The surface in question is a stretch of β-sheet, with adjoining loops and the start of a helix, on ribosome-binding factor A from the Patescibacteria group. The binder is a nanobody. Every structure and every judgment about binding here comes from computation, and none from measurement.

The target sequence: MFKKEKSQRQKRVSELIRQIASDFINTETNKTSLITVTHVDVAPNLSQAVLFVTVFPESAEESALNFLKRKRSEIKHAVKKNTKMKRIPFFDFEIDQGEKNHQKIEEISIKSRSKK

The starting nanobody: EVQLVESGGGLVQAGGSLRLSCAASGSISSRMLGRWYRQAPGKQRELVASIRSDGTTYYVDSVKGRFTISRDNAENTLYLQMNSLKPEDTAVYYCWDYIWNDGKNHYWGQGTQVTVSS

Structure prediction before any mutation:
Amino acid sequence: MFKKEKSQRQKRVSELIRQIASDFINTETNKTSLITVTHVDVAPNLSQAVLFVTVFPESAEESALNFLKRKRSEIKHAVKKNTKMKRIPFFDFEIDQGEKNHQKIEEISIKSRSKK
Amino acid sequence: EVQLVESGGGLVQAGGSLRLSCAASGSISSRMLGRWYRQAPGKQRELVASIRSDGTTYYVDSVKGRFTISRDNAENTLYLQMNSLKPEDTAVYYCWDYIWNDGKNHYWGQGTQVTVSS
Repeated sequence: MFKKEKSQRQKRVSELIRQIASDFINTETNKTSLITVTHVDVAPNLSQAVLFVTVFPESAEESALNFLKRKRSEIKHAVKKNTKMKRIPFFDFEIDQGEKNHQKIEEISIKSRSKK
Repeated sequence: EVQLVESGGGLVQAGGSLRLSCAASGSISSRMLGRWYRQAPGKQRELVASIRSDGTTYYVDSVKGRFTISRDNAENTLYLQMNSLKPEDTAVYYCWDYIWNDGKNHYWGQGTQVTVSS
């Protein structure tokens, strides 16, 4: 069977979106939560993209996702303005659950070290 | 249109095992993200486990080491293997899948009851 690989175009589009969305979020938020774009998946036909994020603190995850959804059009505009893409994917947002495991392990390690 | 159908729920004694299945019907080109949620009586629906297309998994702490999420792309089926079941695992279990599909990408199953007796 053929090994499924992302095309060079998918990889380039994913990284462009990640960079531009990260810059937009850093500029537009001065909230108490930290939103980090960790990964972007783009559909094979490039019509859709999912931006995976981590949110600190975790209690702010729902409000962060709602913020991103409200800013969807502005994020699309930033991508259109800063790329030569003719068609901008529809953006969805999801929590990066795998990165949460990494963050939880790191938090436990810090807590253990501070306990004497 | 894509439909998700759960199966494999039932009544089991504490310490027992169940395997939940979530079959996706319809023409499916790519799957991106699968999740299992559960809802106990009087509680909000909570995430139990997730699996991304690259195989990256996540488990809530209360099931880590006991539950295993997996996917069979050839059969378009998401699984949850549940071992060492406890009464507190009693809930309706829902599969959720993110599938690249024009117009609608989020799909829920109808749920399957899991009851763990002491």

Residues are numbered sequentially along each chain, without an antibody numbering scheme. Each variant is made from, and compared with, the current lead, meaning the best design so far. At first that is the starting nanobody, which cannot be placed on the target with confidence.

With R52L/Y98R, does the binder become less sticky toward the target? Yes, it is predicted to be less sticky. CDR2 gives up a positive charge, while CDR3 gains one in place of an aromatic ring. Neither design has a reliable pose, so contacts cannot tell us why.

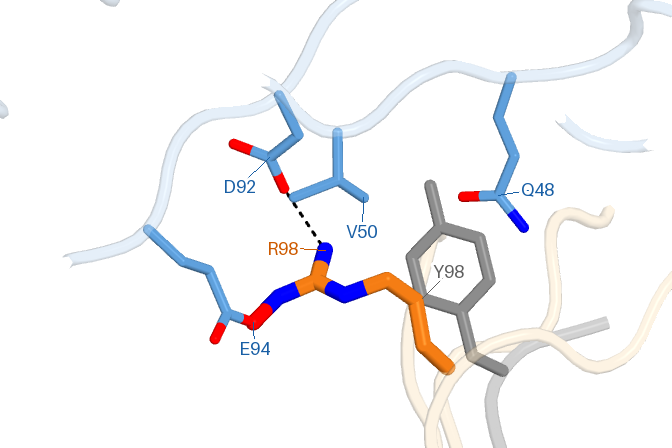
Y98R, with the old side chain in gray, the new one in orange, and target residues Gln48, Val50, Asp92 and Glu94 in blue. Each close-up shows one of several predicted models, with close polar atoms joined by dashes; a bond that most other predictions lack is treated as absent in the text.

Does Y58S/D102S improve recognition of the target? No, predicted recognition worsens. Small serines replace a ring in CDR2 and an acid in CDR3. The binder's position stays uncertain, and we cannot divide the blame.

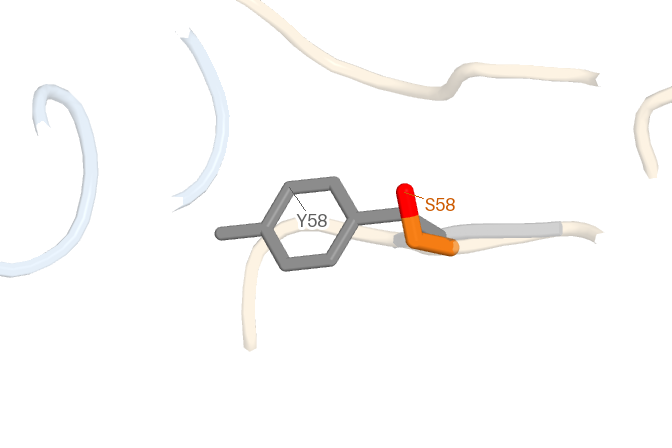
Y58S, with the old binder laid onto the new pose and no target residue close enough to draw.

Does R52W/T57S reduce how well the binder holds on? Yes, the modelled hold is reduced. Within CDR2, a flexible cation becomes a bulky aromatic and a threonine loses its methyl group, with no dependable interface emerging.

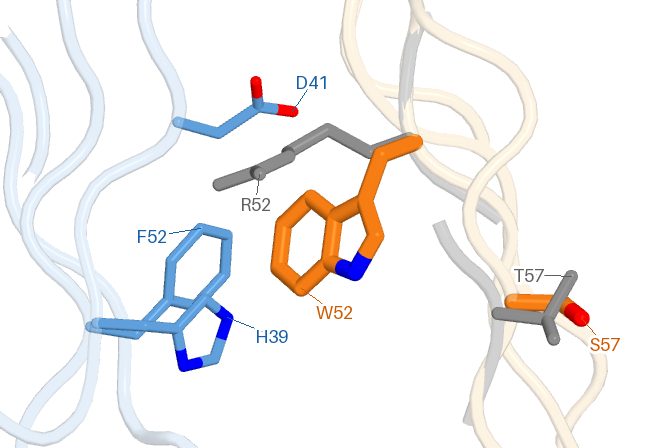
R52W/T57S near target His39, Asp41 and Phe52, with the old binder laid onto the new pose.

Your verdict on M32F/H106Q? Detrimental, by prediction. A rigid ring replaces pliable methionine in CDR1, and a neutral amide replaces histidine in CDR3. The placement is again too doubtful to explain the loss.

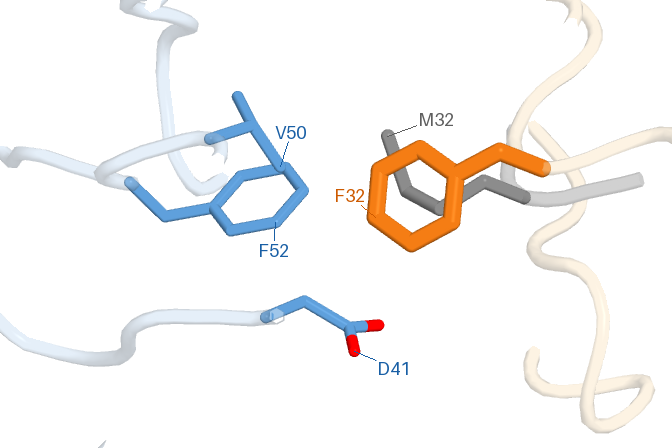
M32F beside target Asp41, Val50 and Phe52.

Does T57G weaken or strengthen binding? It weakens the computed binding. Glycine removes a CDR2 side chain and frees the backbone, which might loosen the loop, though we have no trustworthy contacts to support that idea.

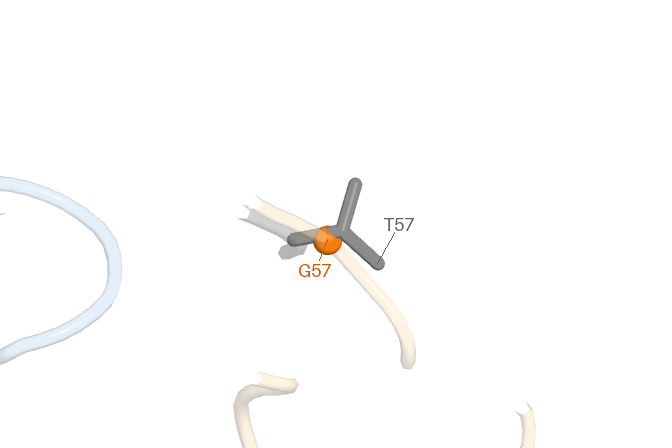
T57G, with the old binder overlaid on the new pose and no target residue near enough to show.

Is the binder less sticky with R52Y/D102S? Yes, it is expected to be. Uncharged, hydroxyl-bearing side chains replace a base in CDR2 and an acid in CDR3. Where the binder sits remains unresolved.

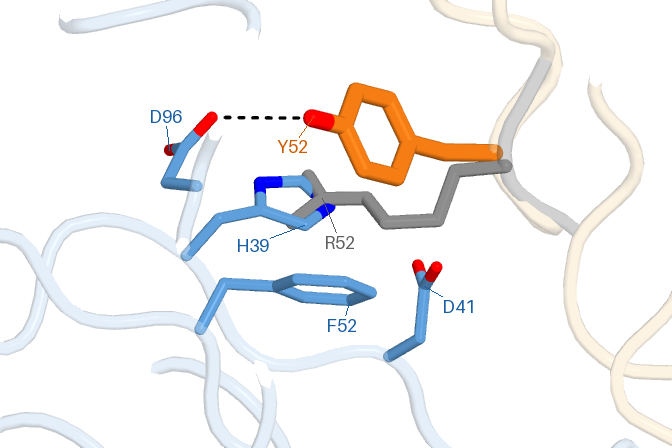
R52Y near target His39, Asp41, Phe52 and Asp96, with the old binder overlaid on the new pose.

Does R52Q/W100Y confer better recognition? No, modelled recognition worsens. Glutamine keeps the CDR2 position polar but removes its charge, and tyrosine gives CDR3 a smaller ring. Without a settled pose, the cause stays open.

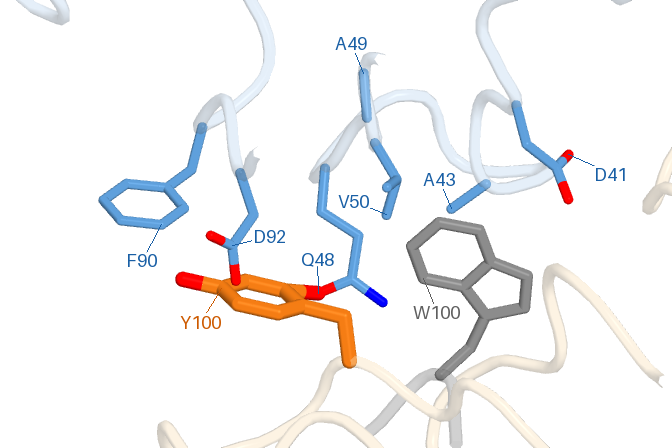
W100Y among target residues including Asp41, Ala43, Gln48, Ala49 and Val50.

May I ask whether N101G/H106Q loosens the binder's hold? It does, in the prediction. Both replacements lie in CDR3, one removing an amide and the other introducing one. No credible pose results, and the starting nanobody remains the current lead.

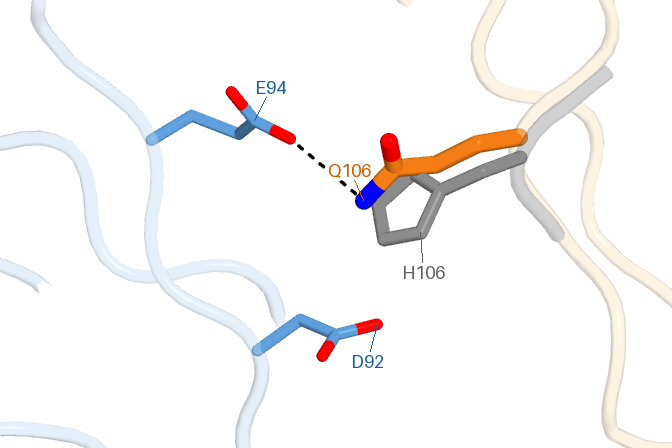
H106Q beside target Asp92 and Glu94.

What is the verdict on H106R? Beneficial, and by a large predicted margin. With histidine at this CDR3 position, the binder had no reliable placement. Now it has one, in which Arg106 forms salt bridges with target Asp92 and Glu94 and a hydrogen bond to the backbone of target Phe93.

Alternate side chains on a strand point the same way, so these acids lie side by side. Arginine is long and stays positively charged, which probably lets it span them as the shorter, mostly neutral histidine cannot. This variant becomes the current lead.

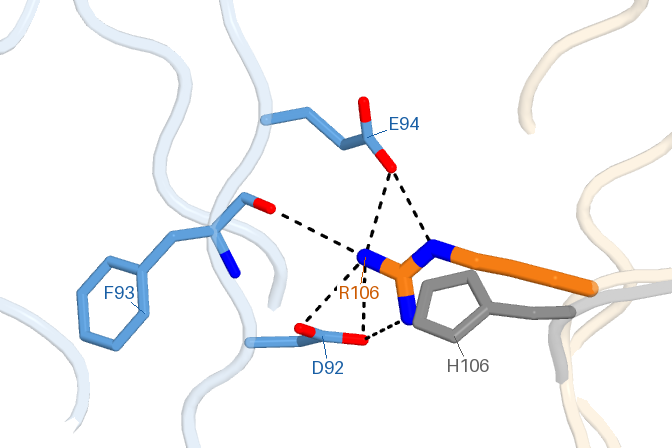
H106R with target Asp92, Phe93 and Glu94.

Does R31Q/M32V weaken or strengthen binding? It strengthens predicted binding. In CDR1, position 31 has no lasting contact with the target as either residue. Met32 lay against target Asp41, Val50 and Phe52, and the shorter valine keeps Asp41 and Phe52.

Elsewhere, binder Arg52 now rests on target Phe52 and binder Ser53 hydrogen-bonds to target Asp41, while binder Ser30 and Tyr58 lose their packing on target Pro44 and Gly98, respectively. Perhaps valine lets CDR2 settle closer, but neither replacement is tested alone. Both are carried forward.

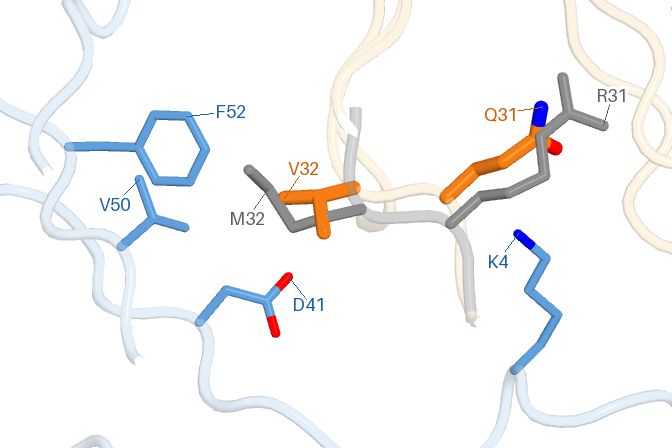
R31Q/M32V with target Lys4, Asp41, Val50 and Phe52.

With S30I/T57Y, does the binder become less sticky? No, it is predicted to become stickier. Ser30 in CDR1 only grazed target Lys3, Lys4 and Pro44, whereas isoleucine packs against Pro44, a natural pairing of nonpolar surfaces. Position 57 in CDR2 merely brushes target Gly98 before and after. The contacts point toward Ile30 without proving it responsible, and both replacements join the current lead.

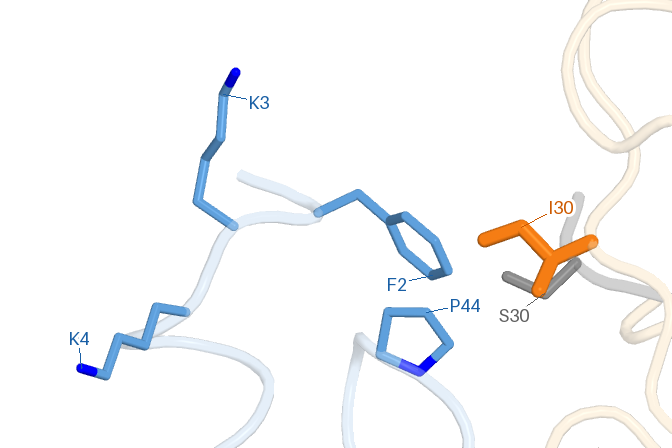
S30I with target Phe2, Lys3, Lys4 and Pro44.

Does N101Y/N105Y improve recognition? No, computed recognition worsens sharply. In CDR3, Asn101 made a backbone hydrogen bond to target Gln48, and Asn105 also hydrogen-bonded to it. Tyr101 now scarcely reaches Gln48, and Tyr105 leans on target Gln48 and Phe90. Binder Arg35 also loses its hydrogen bond to the backbone of target Ile95. Added ring packing seems a poor exchange for those polar links.

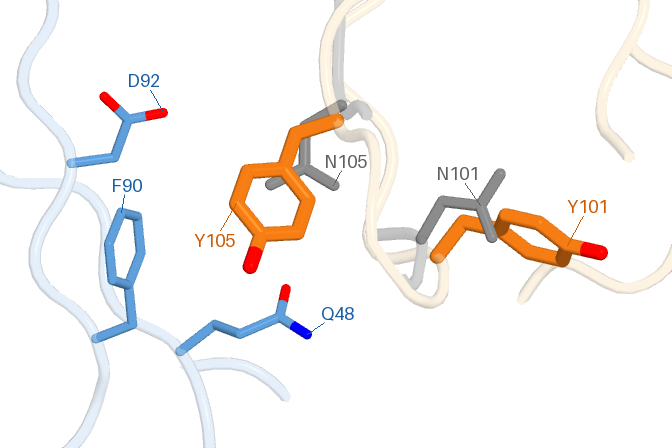
N101Y/N105Y with target Gln48, Phe90 and Asp92.

Does R52Y/R106Q reduce the binder's hold? Yes, the predicted hold is greatly reduced. Arg52 in CDR2 lay against target His39 and Phe52 and formed a salt bridge with Asp96, while Arg106 in CDR3 engaged target Asp92 and Glu94. With both neutralized, the binder can no longer be placed reliably. Lost charge pairing is the likely reason, although this variant cannot separate the two effects.

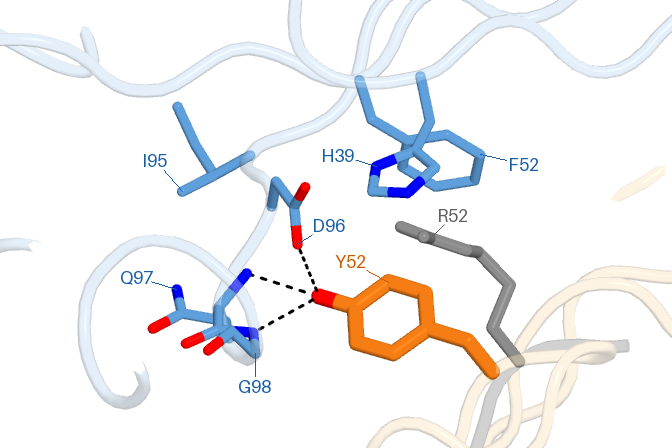
R52Y with target residues including His39, Phe52 and Asp96.

And the verdict on R35L/W100Y? Strongly detrimental, as modelled. Binder Arg35 in CDR1 formed a salt bridge with target Glu94 and a hydrogen bond to the Ile95 backbone, and a leucine side chain can make neither. Trp100 in CDR3 covered target Asp41 through Pro44 and Gln48 through Val50, a patch that tyrosine may be too small to fill. The pose becomes uncertain, and either replacement could be responsible.

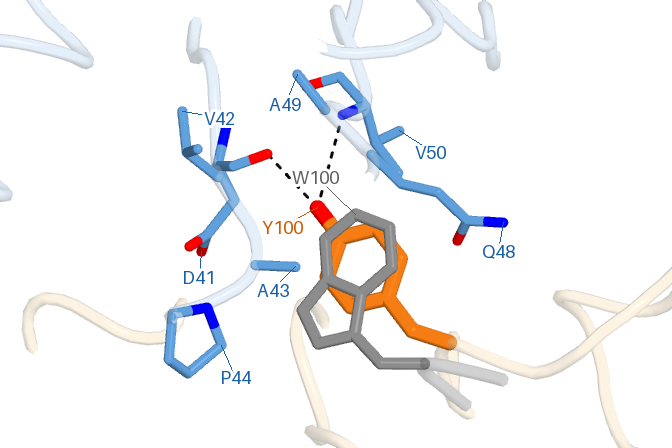
W100Y with target Asp41, Val42, Ala43, Pro44, Gln48, Ala49 and Val50.

Does D54N/Y58R strengthen binding or weaken it? It weakens predicted binding a great deal. In CDR2, Asp54 only skimmed target His39, and asparagine finds no steady partner. Tyr58 rested on target Gln97, whereas arginine meets Gly98. The pose shifts, bringing binder Arg35 against target Gln97 and taking binder Arg52 off target Phe52. Both replacements make the binder more positive, so extra charge alone is apparently not enough, even near an acidic surface.

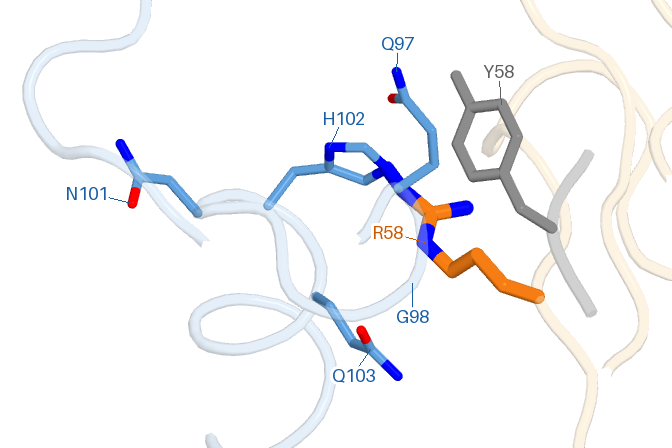
Y58R with target Gln97, Gly98, Asn101, His102 and Gln103.

Tell me, does L33Y make the binder less sticky? Yes, less sticky by prediction. Leu33 in CDR1 sat against target Phe52. Tyrosine keeps that contact, adds packing and a hydrogen bond with target Asp96, and hydrogen-bonds to the backbone of target Gln97 and Gly98.

But the binder moves. Its Arg52 leaves target Phe52, its Tyr58 slides from target Gln97 to Gly98, and its Arg35 meets Gln97. The larger side chain may disturb the overall fit by more than its new bonds repay.

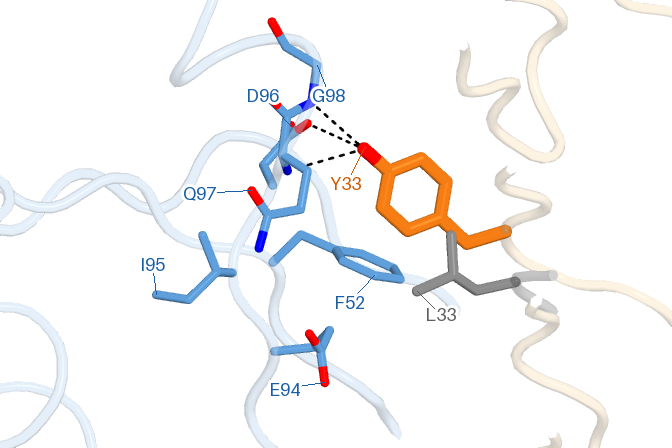
L33Y with target Phe52 and Glu94 through Gly98.

Does L33S/R52G confer improved recognition? No, predicted recognition declines. Serine in CDR1 still touches target Phe52, as leucine did, but glycine in CDR2 gives up the arginine's contacts with target His39, Phe52 and Asp96. Binder Arg35 takes over from Tyr58 against target Gln97, and binder Ser53 gains a hydrogen bond to target His39. These gains apparently fail to make up for the trimmed side chains.

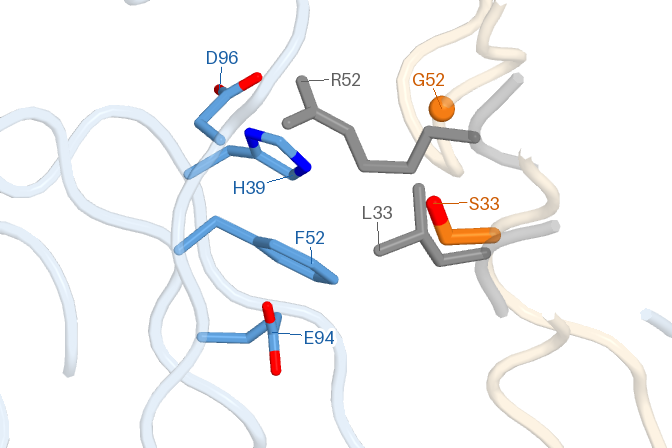
L33S/R52G with target His39, Phe52, Glu94 and Asp96.

Does R106S lessen the binder's hold? Yes, the computed hold is far weaker. Serine at this CDR3 position makes no steady contact, so the salt bridges to target Asp92 and Glu94 vanish along with the bond to the Phe93 backbone. Binder Ile30 picks up target Lys4, without rescuing the result. Because the replacement stands alone, it is good evidence that the modelled interface depends on Arg106.

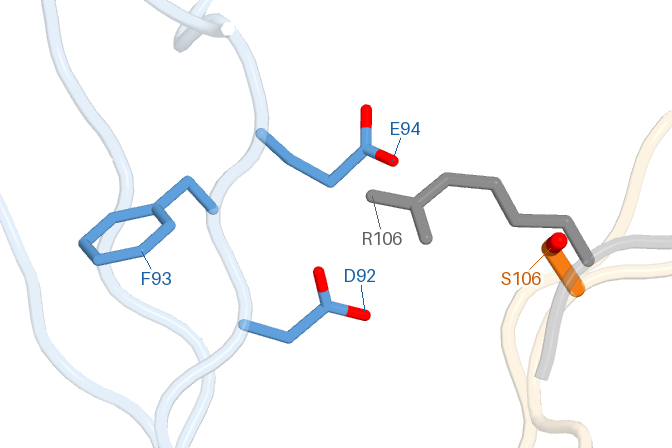
R106S with target Asp92, Phe93 and Glu94.

The best design overall therefore carries S30I/R31Q/M32V/T57Y/H106R. It has a confidently modelled interface and is predicted to bind far better than the starting nanobody.

Its sequence: EVQLVESGGGLVQAGGSLRLSCAASGSISIQVLGRWYRQAPGKQRELVASIRSDGTYYYVDSVKGRFTISRDNAENTLYLQMNSLKPEDTAVYYCWDYIWNDGKNRYWGQGTQVTVSS

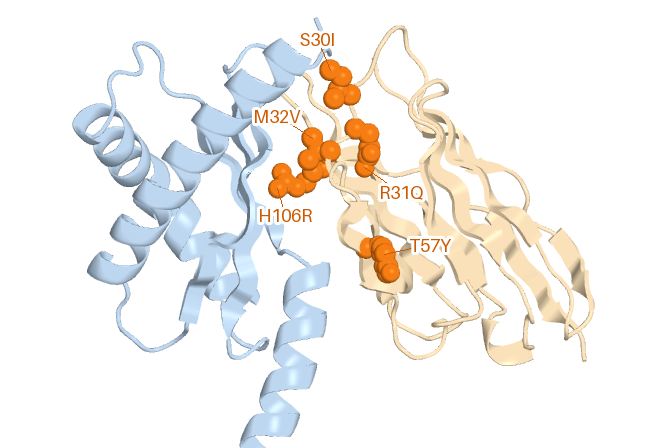
The whole final complex, with the target in pale blue, the binder in pale orange, and side chains that differ from the start as orange spheres.

So what does this target want from a binder? The predictions favor arginines placed to meet its acids. The clearest case is binder Arg106 across target Asp92 and Glu94. Binder Arg35 at target Glu94 and binder Arg52 at target Asp96 fit the same pattern, though they are changed only alongside other residues.

Around those charges, the predictions favor a broad aromatic at binder position 100, lying on the patch around target Ala43 and Val50, and modest aliphatic side chains in CDR1, with Ile30 on target Pro44 and Val32 and Leu33 on target Phe52. The favored design also keeps binder Asn101 and Asn105 hydrogen-bonded to target Gln48. Binder Tyr58 and framework Leu47 cover target Gln97, while binder Trp96 and Tyr98 lie against target Glu94 and Asp92, respectively.

The predictions argue against neutralizing or shortening those arginines, swapping the CDR3 asparagine pair for bulky rings, and adding size or charge that shifts the pose, even when the new side chain makes attractive contacts of its own.